Reading a nanobody interface on a putative PAS/PAC sensor protein

The nanobody covers a patch where a helix, neighbouring strands and loops meet on a putative bacterial PAS/PAC sensor protein. All structures and outcomes here are predictions, with no binding measurements behind them.

Target sequence: MTKAAMKTLSDMKQETDVPVVITDEQGFVTYVNDRFTSVFGWSMAEINGQIITVVIPEGFHAPHHLGFSRFLSTENSTILNHPLHLVGITKDGLEIQAEHLIMAEKHQGEWVFMAMLRPL

Starting nanobody: QVQLQESGGGLVQAGDSLRLSCAASGRISDNYIVGWFRQAPGKEREFVAASIFGDYYADSVKGRFTISRNNAKNTVYLQMNSLKPEDTAVYYCVAVPVWAFADVGDADGYDYWGQGTQVTVSS

The predicted pose of the binder on its target:
């Protein structure tokens, strides 16, 4: 399977046309762009410091928490850097089908997780 | 909660083909990694194939086995061609949500396992 082109943290912070969210290694949101706010309903002020699972369907919260913990230990995951058609949840609870591109970078010994969430 | 049930195993001769099926009782979708592991007597569980955004195969089965899935029918398939005696094993259907960030080749990364179906390939 061909690997998607790598994107950097700088690339993510320059993106204006596709919703972007960035978290620390514990999964707490540190950045969203304006397009994310338009589509998912969270302003930067509202979502900063919230756990990323607020945009994930509730039935997947537990697997996500376990997976985050596993990744920090193993540093291996097949799903990174591959477009995935997944459901995201807006602030108002609406389900949005979106192409998720999830990436991770290590900065000064700590992971940063980044996602582009293109509505389908 | 997902329950998986394999079928289609059996005794065949080297060179034969078999198709394994895996019925899921809970909804599976593109939100799940699905796959197959196998275990020969006295050996560790071994990755065979997985499907998510693409298909992944162990080197020992590439070109001979094909994984597929039908999400509408909650079914996963493994088409096994050009079978060899070394393919003899219990084959397990596996699944885990994508959100679990699994590595497809890591048996410990899968939450749901079927009971297995025996495939025996005689020379």
């Amino acid at each position: 399977m061909t690997k998607a082109a790598m994107k950097t943290l700088s690339d993510m912070k320059q993106e204006t046309d596709v919703p972007v969210v960035i978290t620390d290694e514990q999964g707490f949101v540190t950045y969203v762009n304006d397009r994310f706010t338009s589509v998912f309903g969270w302003s930067m002020a509202e979502i900063n410091g919230q756990i990323i699972t607020v945009v994930i369907p509730e039935g997947f919260h537990a697997p996500h928490h376990l997976g985050f913990s596993r990744f920090l230990s193993t540093e291996n995951s097949t799903i990174l850097n591959h477009p995935l058609h997944l459901v995201g949840i807006t602030k108002d609870g609406l389900e949005i089908q979106a192409e998720h591109l999830i990436m991770a970078e290590k900065h000064q010994g700590e992971w940063v997780f980044m996602a582009m969430l293109r509505p389908l | 909660q997902v329950q998986l049930q394999e079928s289609g195993g059996g005794l065949v001769q080297a060179g034969d083909s078999l198709r394994l099926s895996c019925a899921a009782s809970g909804r599976i979708s593109d939100n799940y990694i699905v796959g197959w592991f196998r275990q020969a007597p006295g050996k560790e569980r071994e990755f065979v194939a997985a499907s998510i955004f693409g298909d992944y195969y162990a080197d020992s089965v590439k070109g001979r086995f094909t994984i597929s899935r039908n999400n509408a029918k909650n079914t996963v398939y493994l088409q096994m061609n050009s079978l060899k005696p070394e393919d003899t094993a219990v084959y397990y259907c596996v699944a885990v949500p994508v959100w679990a960030f699994a590595d497809v080749g890591d048996a410990d990364g899968y939450d749901y396992w079927g009971q297995g179906t025996q495939v025996t390939v005689s020379s």

Numbering runs sequentially along each chain, not by an antibody scheme. Replacements are always in the binder, and each variant is built on and compared with the running best, initially the starting nanobody.

What does Y32M+W99H, in CDR1 and CDR3, do? Prediction: The variant ranks far lower. No reliable pose emerges. Binder Y32 normally touches target F60, while W99 lies against target I56, F60, H64, L86, H100 and I102. The smaller, more polar histidine may suit this largely hydrophobic site poorly, though either replacement could be responsible.

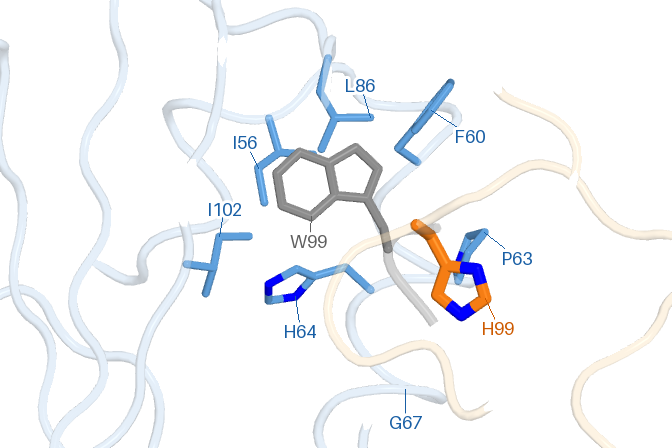
W99H beside target I56, F60, H64 and L86, with the old side chain gray, the new one orange and target residues blue. Each close-up shows one of several predicted models, with close polar atoms joined by dashes; the text counts only contacts that most of the models share.

How does Y32R fare alone? Prediction: It ranks much worse. The binder's placement becomes uncertain. A flexible, charged arginine is probably a poor substitute for an aromatic ring against target F60.

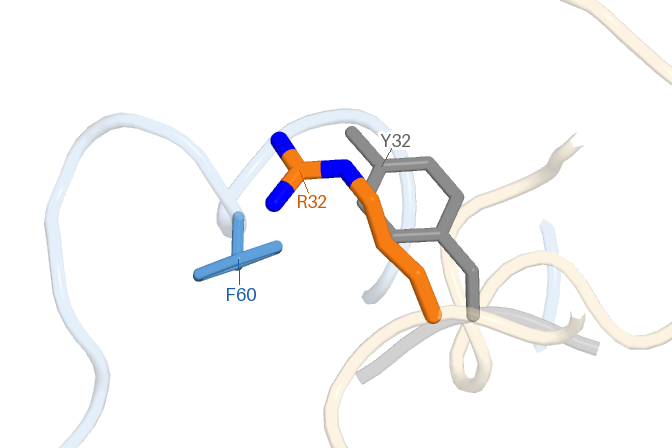
Y32R beside target F60.

What follows from F53Y+A102I, in CDR2 and CDR3? Prediction: Predicted affinity is higher, and this becomes the running best. Binder residue 53 shifts from target H82 and L84 to P83. Binder I102 keeps the backbone hydrogen bond to target T78, adds one to S77 and leans against R70. These additions may outweigh a lost bond from binder D103 to target T78, but neither replacement can be credited separately.

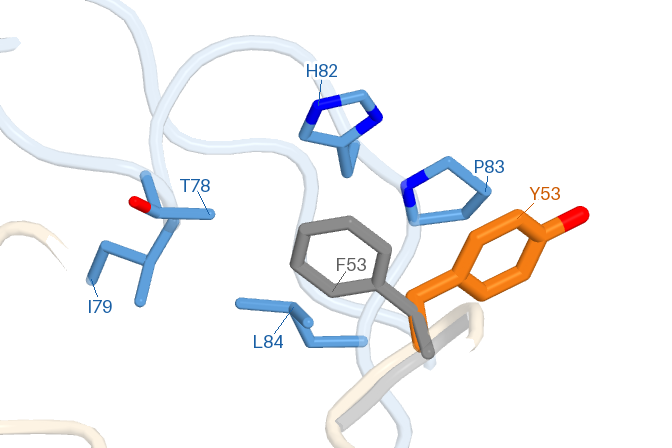
F53Y near target H82, P83 and L84.

Where does V98L+I102F, both in CDR3, rank? Prediction: Far below the running best. Binder L98 retains target L86 but loses I79, while F102 trades target R70 and S77 for I79. Binder N31 and Y32 also lose contacts, suggesting that the added bulk disturbs the fit as far away as CDR1.

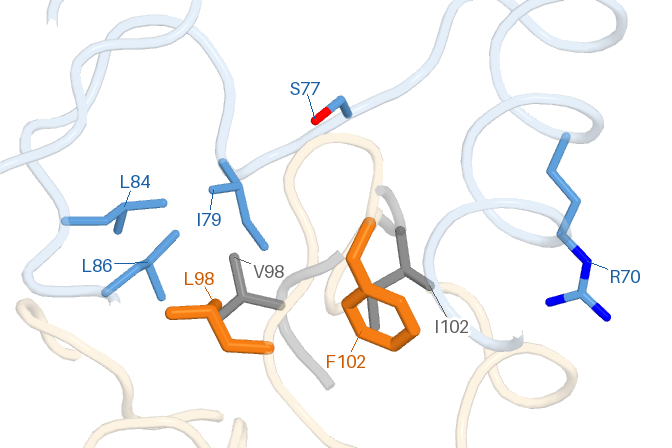
V98L+I102F among target R70, S77, I79 and L86.

What happens with Y53R+P97R? Prediction: Predicted affinity is much lower. The complex cannot be modelled with confidence. Binder Y53 lies against target P83, and P97 against F60 and P63; long, charged side chains may suit one or both nonpolar spots badly.

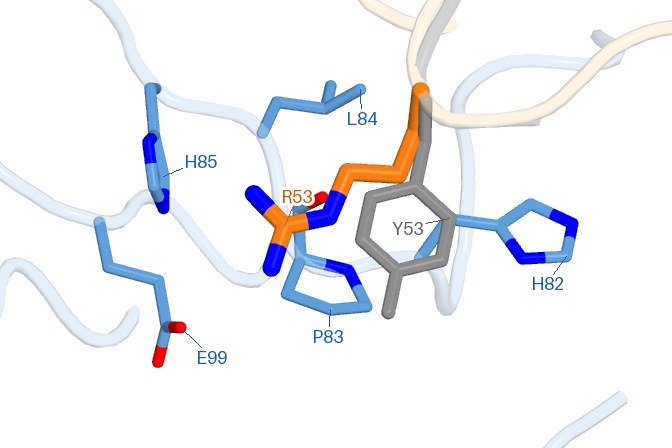
Y53R near target H82, P83 and L84, with the variant laid onto the earlier design's pose.

How does Y56N+G109D, in CDR2 and CDR3, compare? Prediction: It ranks worse. Binder residue 109 goes from grazing target R70 to forming a salt bridge with it, but N56 gives up the tyrosine's contact with target T78. Binder F101 and I102 also lose backbone hydrogen bonds to target S77. The salt bridge apparently cannot offset these losses.

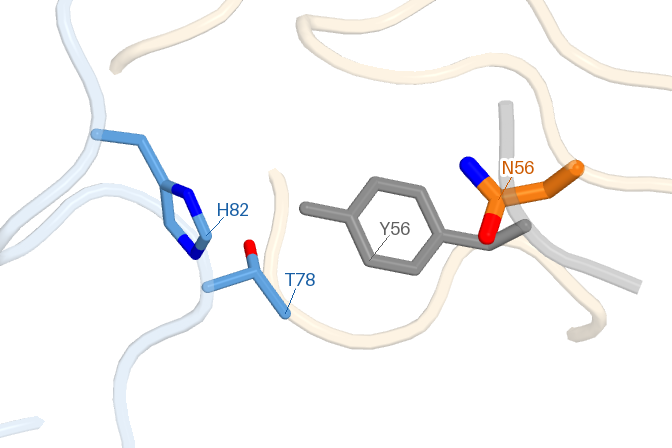
Y56N near target T78 and H82.

What is the effect of Y56L? Prediction: The variant ranks higher and takes over as the running best. Leucine only brushes target T78, where tyrosine made firmer contact. Meanwhile binder Y53 leaves target P83 and forms hydrogen bonds to H82 and the T78 backbone. The benefit may be indirect, with leucine letting the nearby tyrosine settle against this loop.

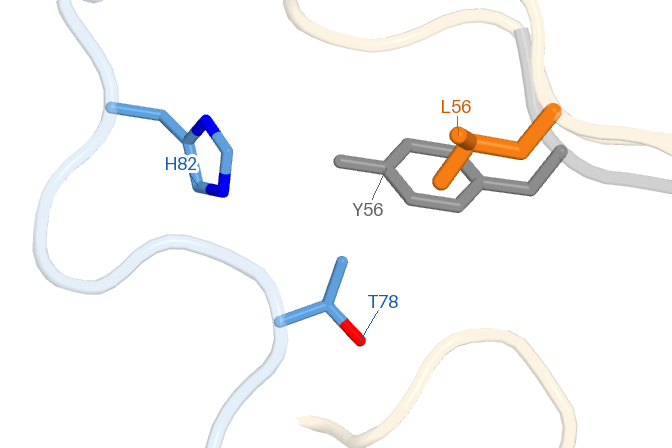
Y56L near target T78 and H82.

What comes of N31D+I102F? Prediction: This pair ranks far worse. It yields no dependable pose. Binder N31 touches target F60 and L86 and donates a hydrogen bond to the V87 backbone, which a charged aspartate side chain cannot do. Phenylalanine may also fit poorly where binder I102 meets target R70 and S77, so the cause remains unresolved.

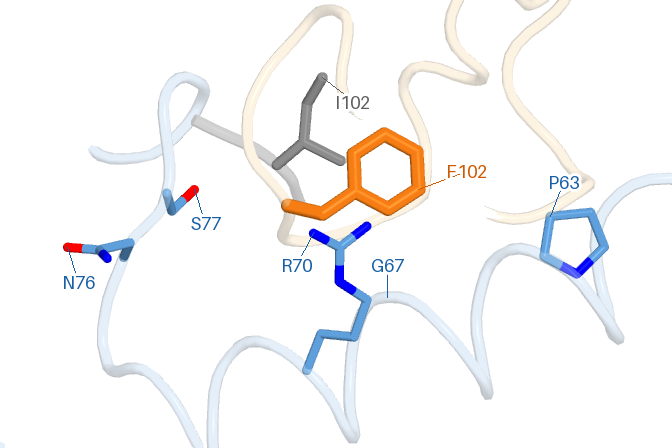
I102F near target R70, N76 and S77.

How does F101L, in CDR3, perform? Prediction: Predicted affinity is lower. Binder F101 rests against target G67, S77, I79 and I102, with a backbone hydrogen bond to S77. Leucine replaces these with a backbone bond to target T78. It seems to lose the ring's packing while offering no polar side chain in return.

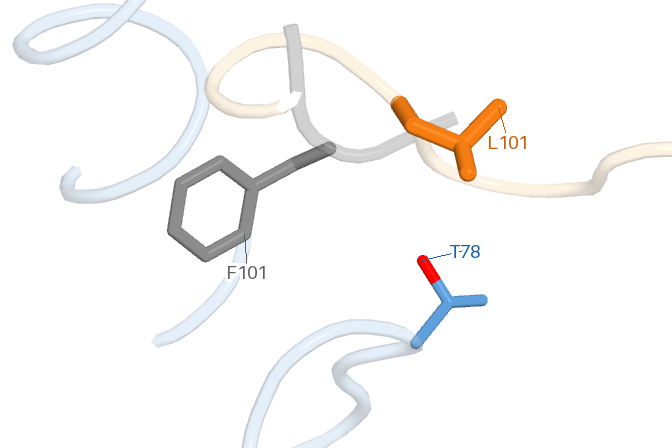
F101L beside target T78, with the old binder laid onto the new pose.

What does P97H+V104R, both in CDR3, bring? Prediction: A much lower rank. The binding position is unresolved. Binder P97 normally meets target F60 and P63, while V104 touches target T78 and bonds to it through its backbone. Losing proline's rigidity or valine's compactness could unsettle CDR3.

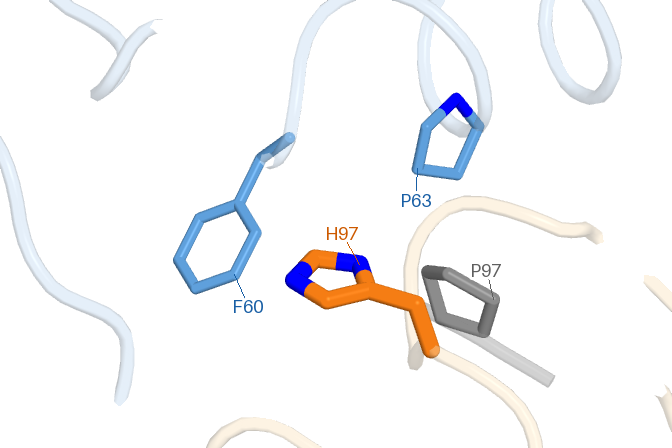
P97H beside target F60 and P63.

How does Y53I compare? Prediction: It ranks lower. Isoleucine keeps contact with target L84 and reaches P83 and H85, but loses the tyrosine's packing and hydrogen bonds at T78 and H82. A ring bearing a hydroxyl appears to suit this partly polar loop better.

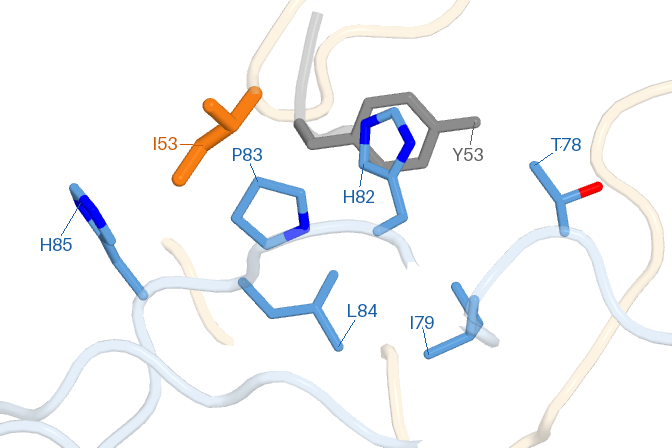
Y53I among target T78, H82, P83, L84 and H85.

What happens with W99T? Prediction: Predicted affinity is far lower. Threonine reaches only target P63 and H64, abandoning I56, F60, L86, H100 and I102. Binder N31 and Y32 lose contacts too. The large indole ring probably anchors the binder between helix and strands.

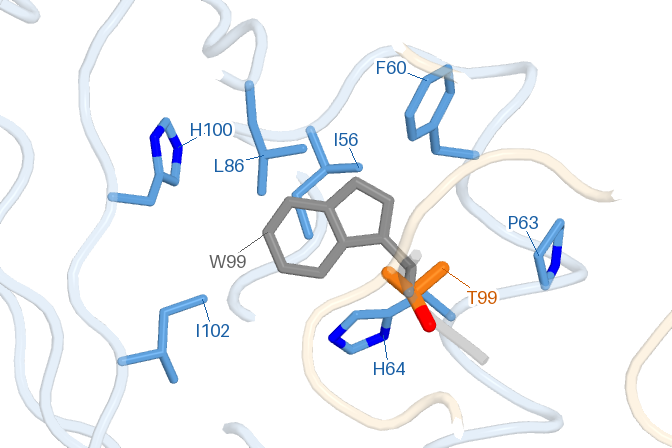
W99T among target I56, F60, P63, H64 and L86.

Where does I52V+F101D, in CDR2 and CDR3, land? Prediction: It ranks better, becoming the running best. Binder V52 only skims target T78 and L84, where isoleucine pressed against I79 and L84. Binder D101 gives up the ring's contacts with target G67 and I102 but hydrogen bonds to S77 and the backbone of T78 and I79. Aspartate suits a loop's hydrogen-bond donors and may more than replace the lost packing, although its effect is not separated from that of I52V.

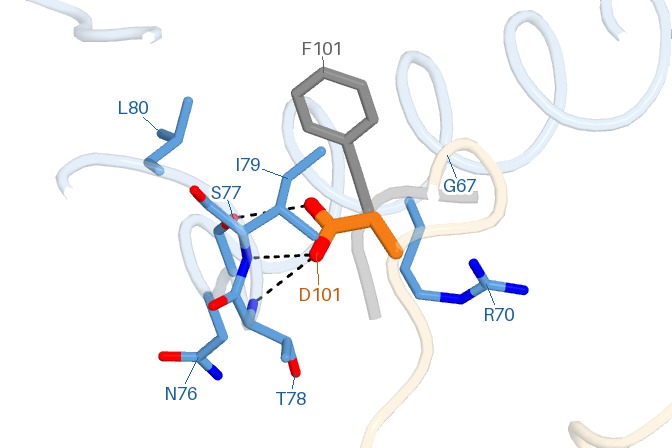
F101D near target G67, S77, T78 and I79.

What is the result of P97L+A100V? Prediction: The variant ranks much worse. Binder L97 still touches target F60 and P63, and V100 keeps the backbone hydrogen bond to target R70 while adding contact with P63. The contacts do not explain the drop.

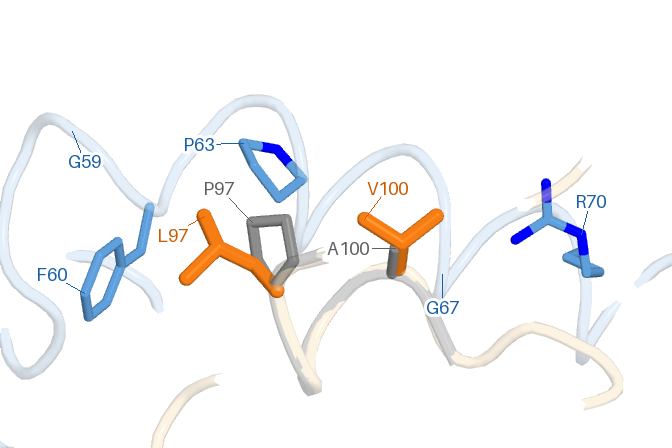
P97L+A100V beside target F60, P63 and R70.

How does Y53F+D101F fare? Prediction: It ranks far lower. Binder F53 keeps target T78 and H82 and adds L84. Binder F101 regains packing with target G67 and I102 but loses the aspartate's bonds to the T78 and I79 backbone. This fits a preference for polar groups along that loop, though the two replacements cannot be judged apart.

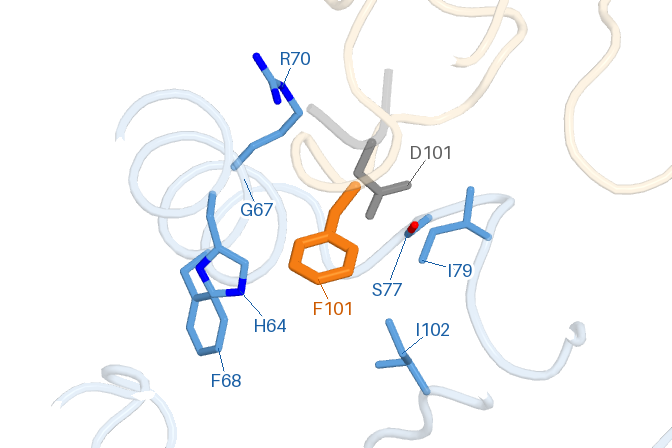
D101F among target G67, F68, S77, I79 and I102.

The best design overall carries I52V+F53Y+Y56L+F101D+A102I. It ranks far higher than the start, and its interface is confidently predicted.

Final nanobody: QVQLQESGGGLVQAGDSLRLSCAASGRISDNYIVGWFRQAPGKEREFVAASVYGDLYADSVKGRFTISRNNAKNTVYLQMNSLKPEDTAVYYCVAVPVWADIDVGDADGYDYWGQGTQVTVSS

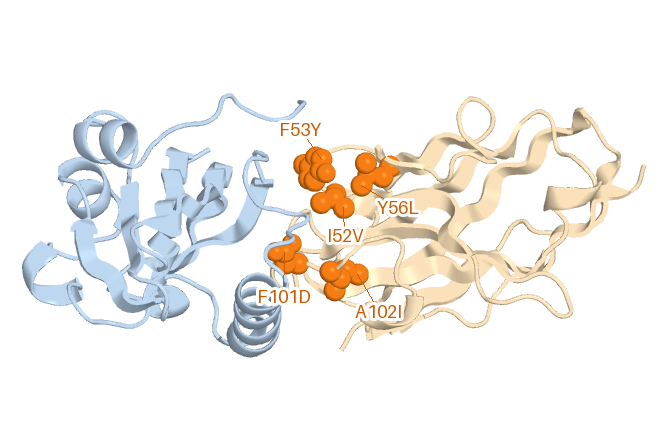
The final complex, with the target pale blue, the binder pale orange and side chains that differ from the start as orange spheres.

The predictions favor a hydrophobic anchor beside a polar attachment. Binder W99 supplies the large ring between the target's helix and strands, with Y32 against target F60. Along the target loop from S77 to H82, the favored binder has aspartate at 101 and isoleucine at 102 for side-chain and backbone hydrogen bonds, tyrosine at 53, and leucine at 56. Support for binder V52, D101 and I102 comes only from paired replacements, as does the case for keeping N31, P97, V98, A100 and V104.

The predictions disfavor arginine at binder position 32, isoleucine at 53, threonine at 99 and leucine at 101. Paired replacements also caution against phenylalanine at 102 and larger side chains at 97, 98 and 100.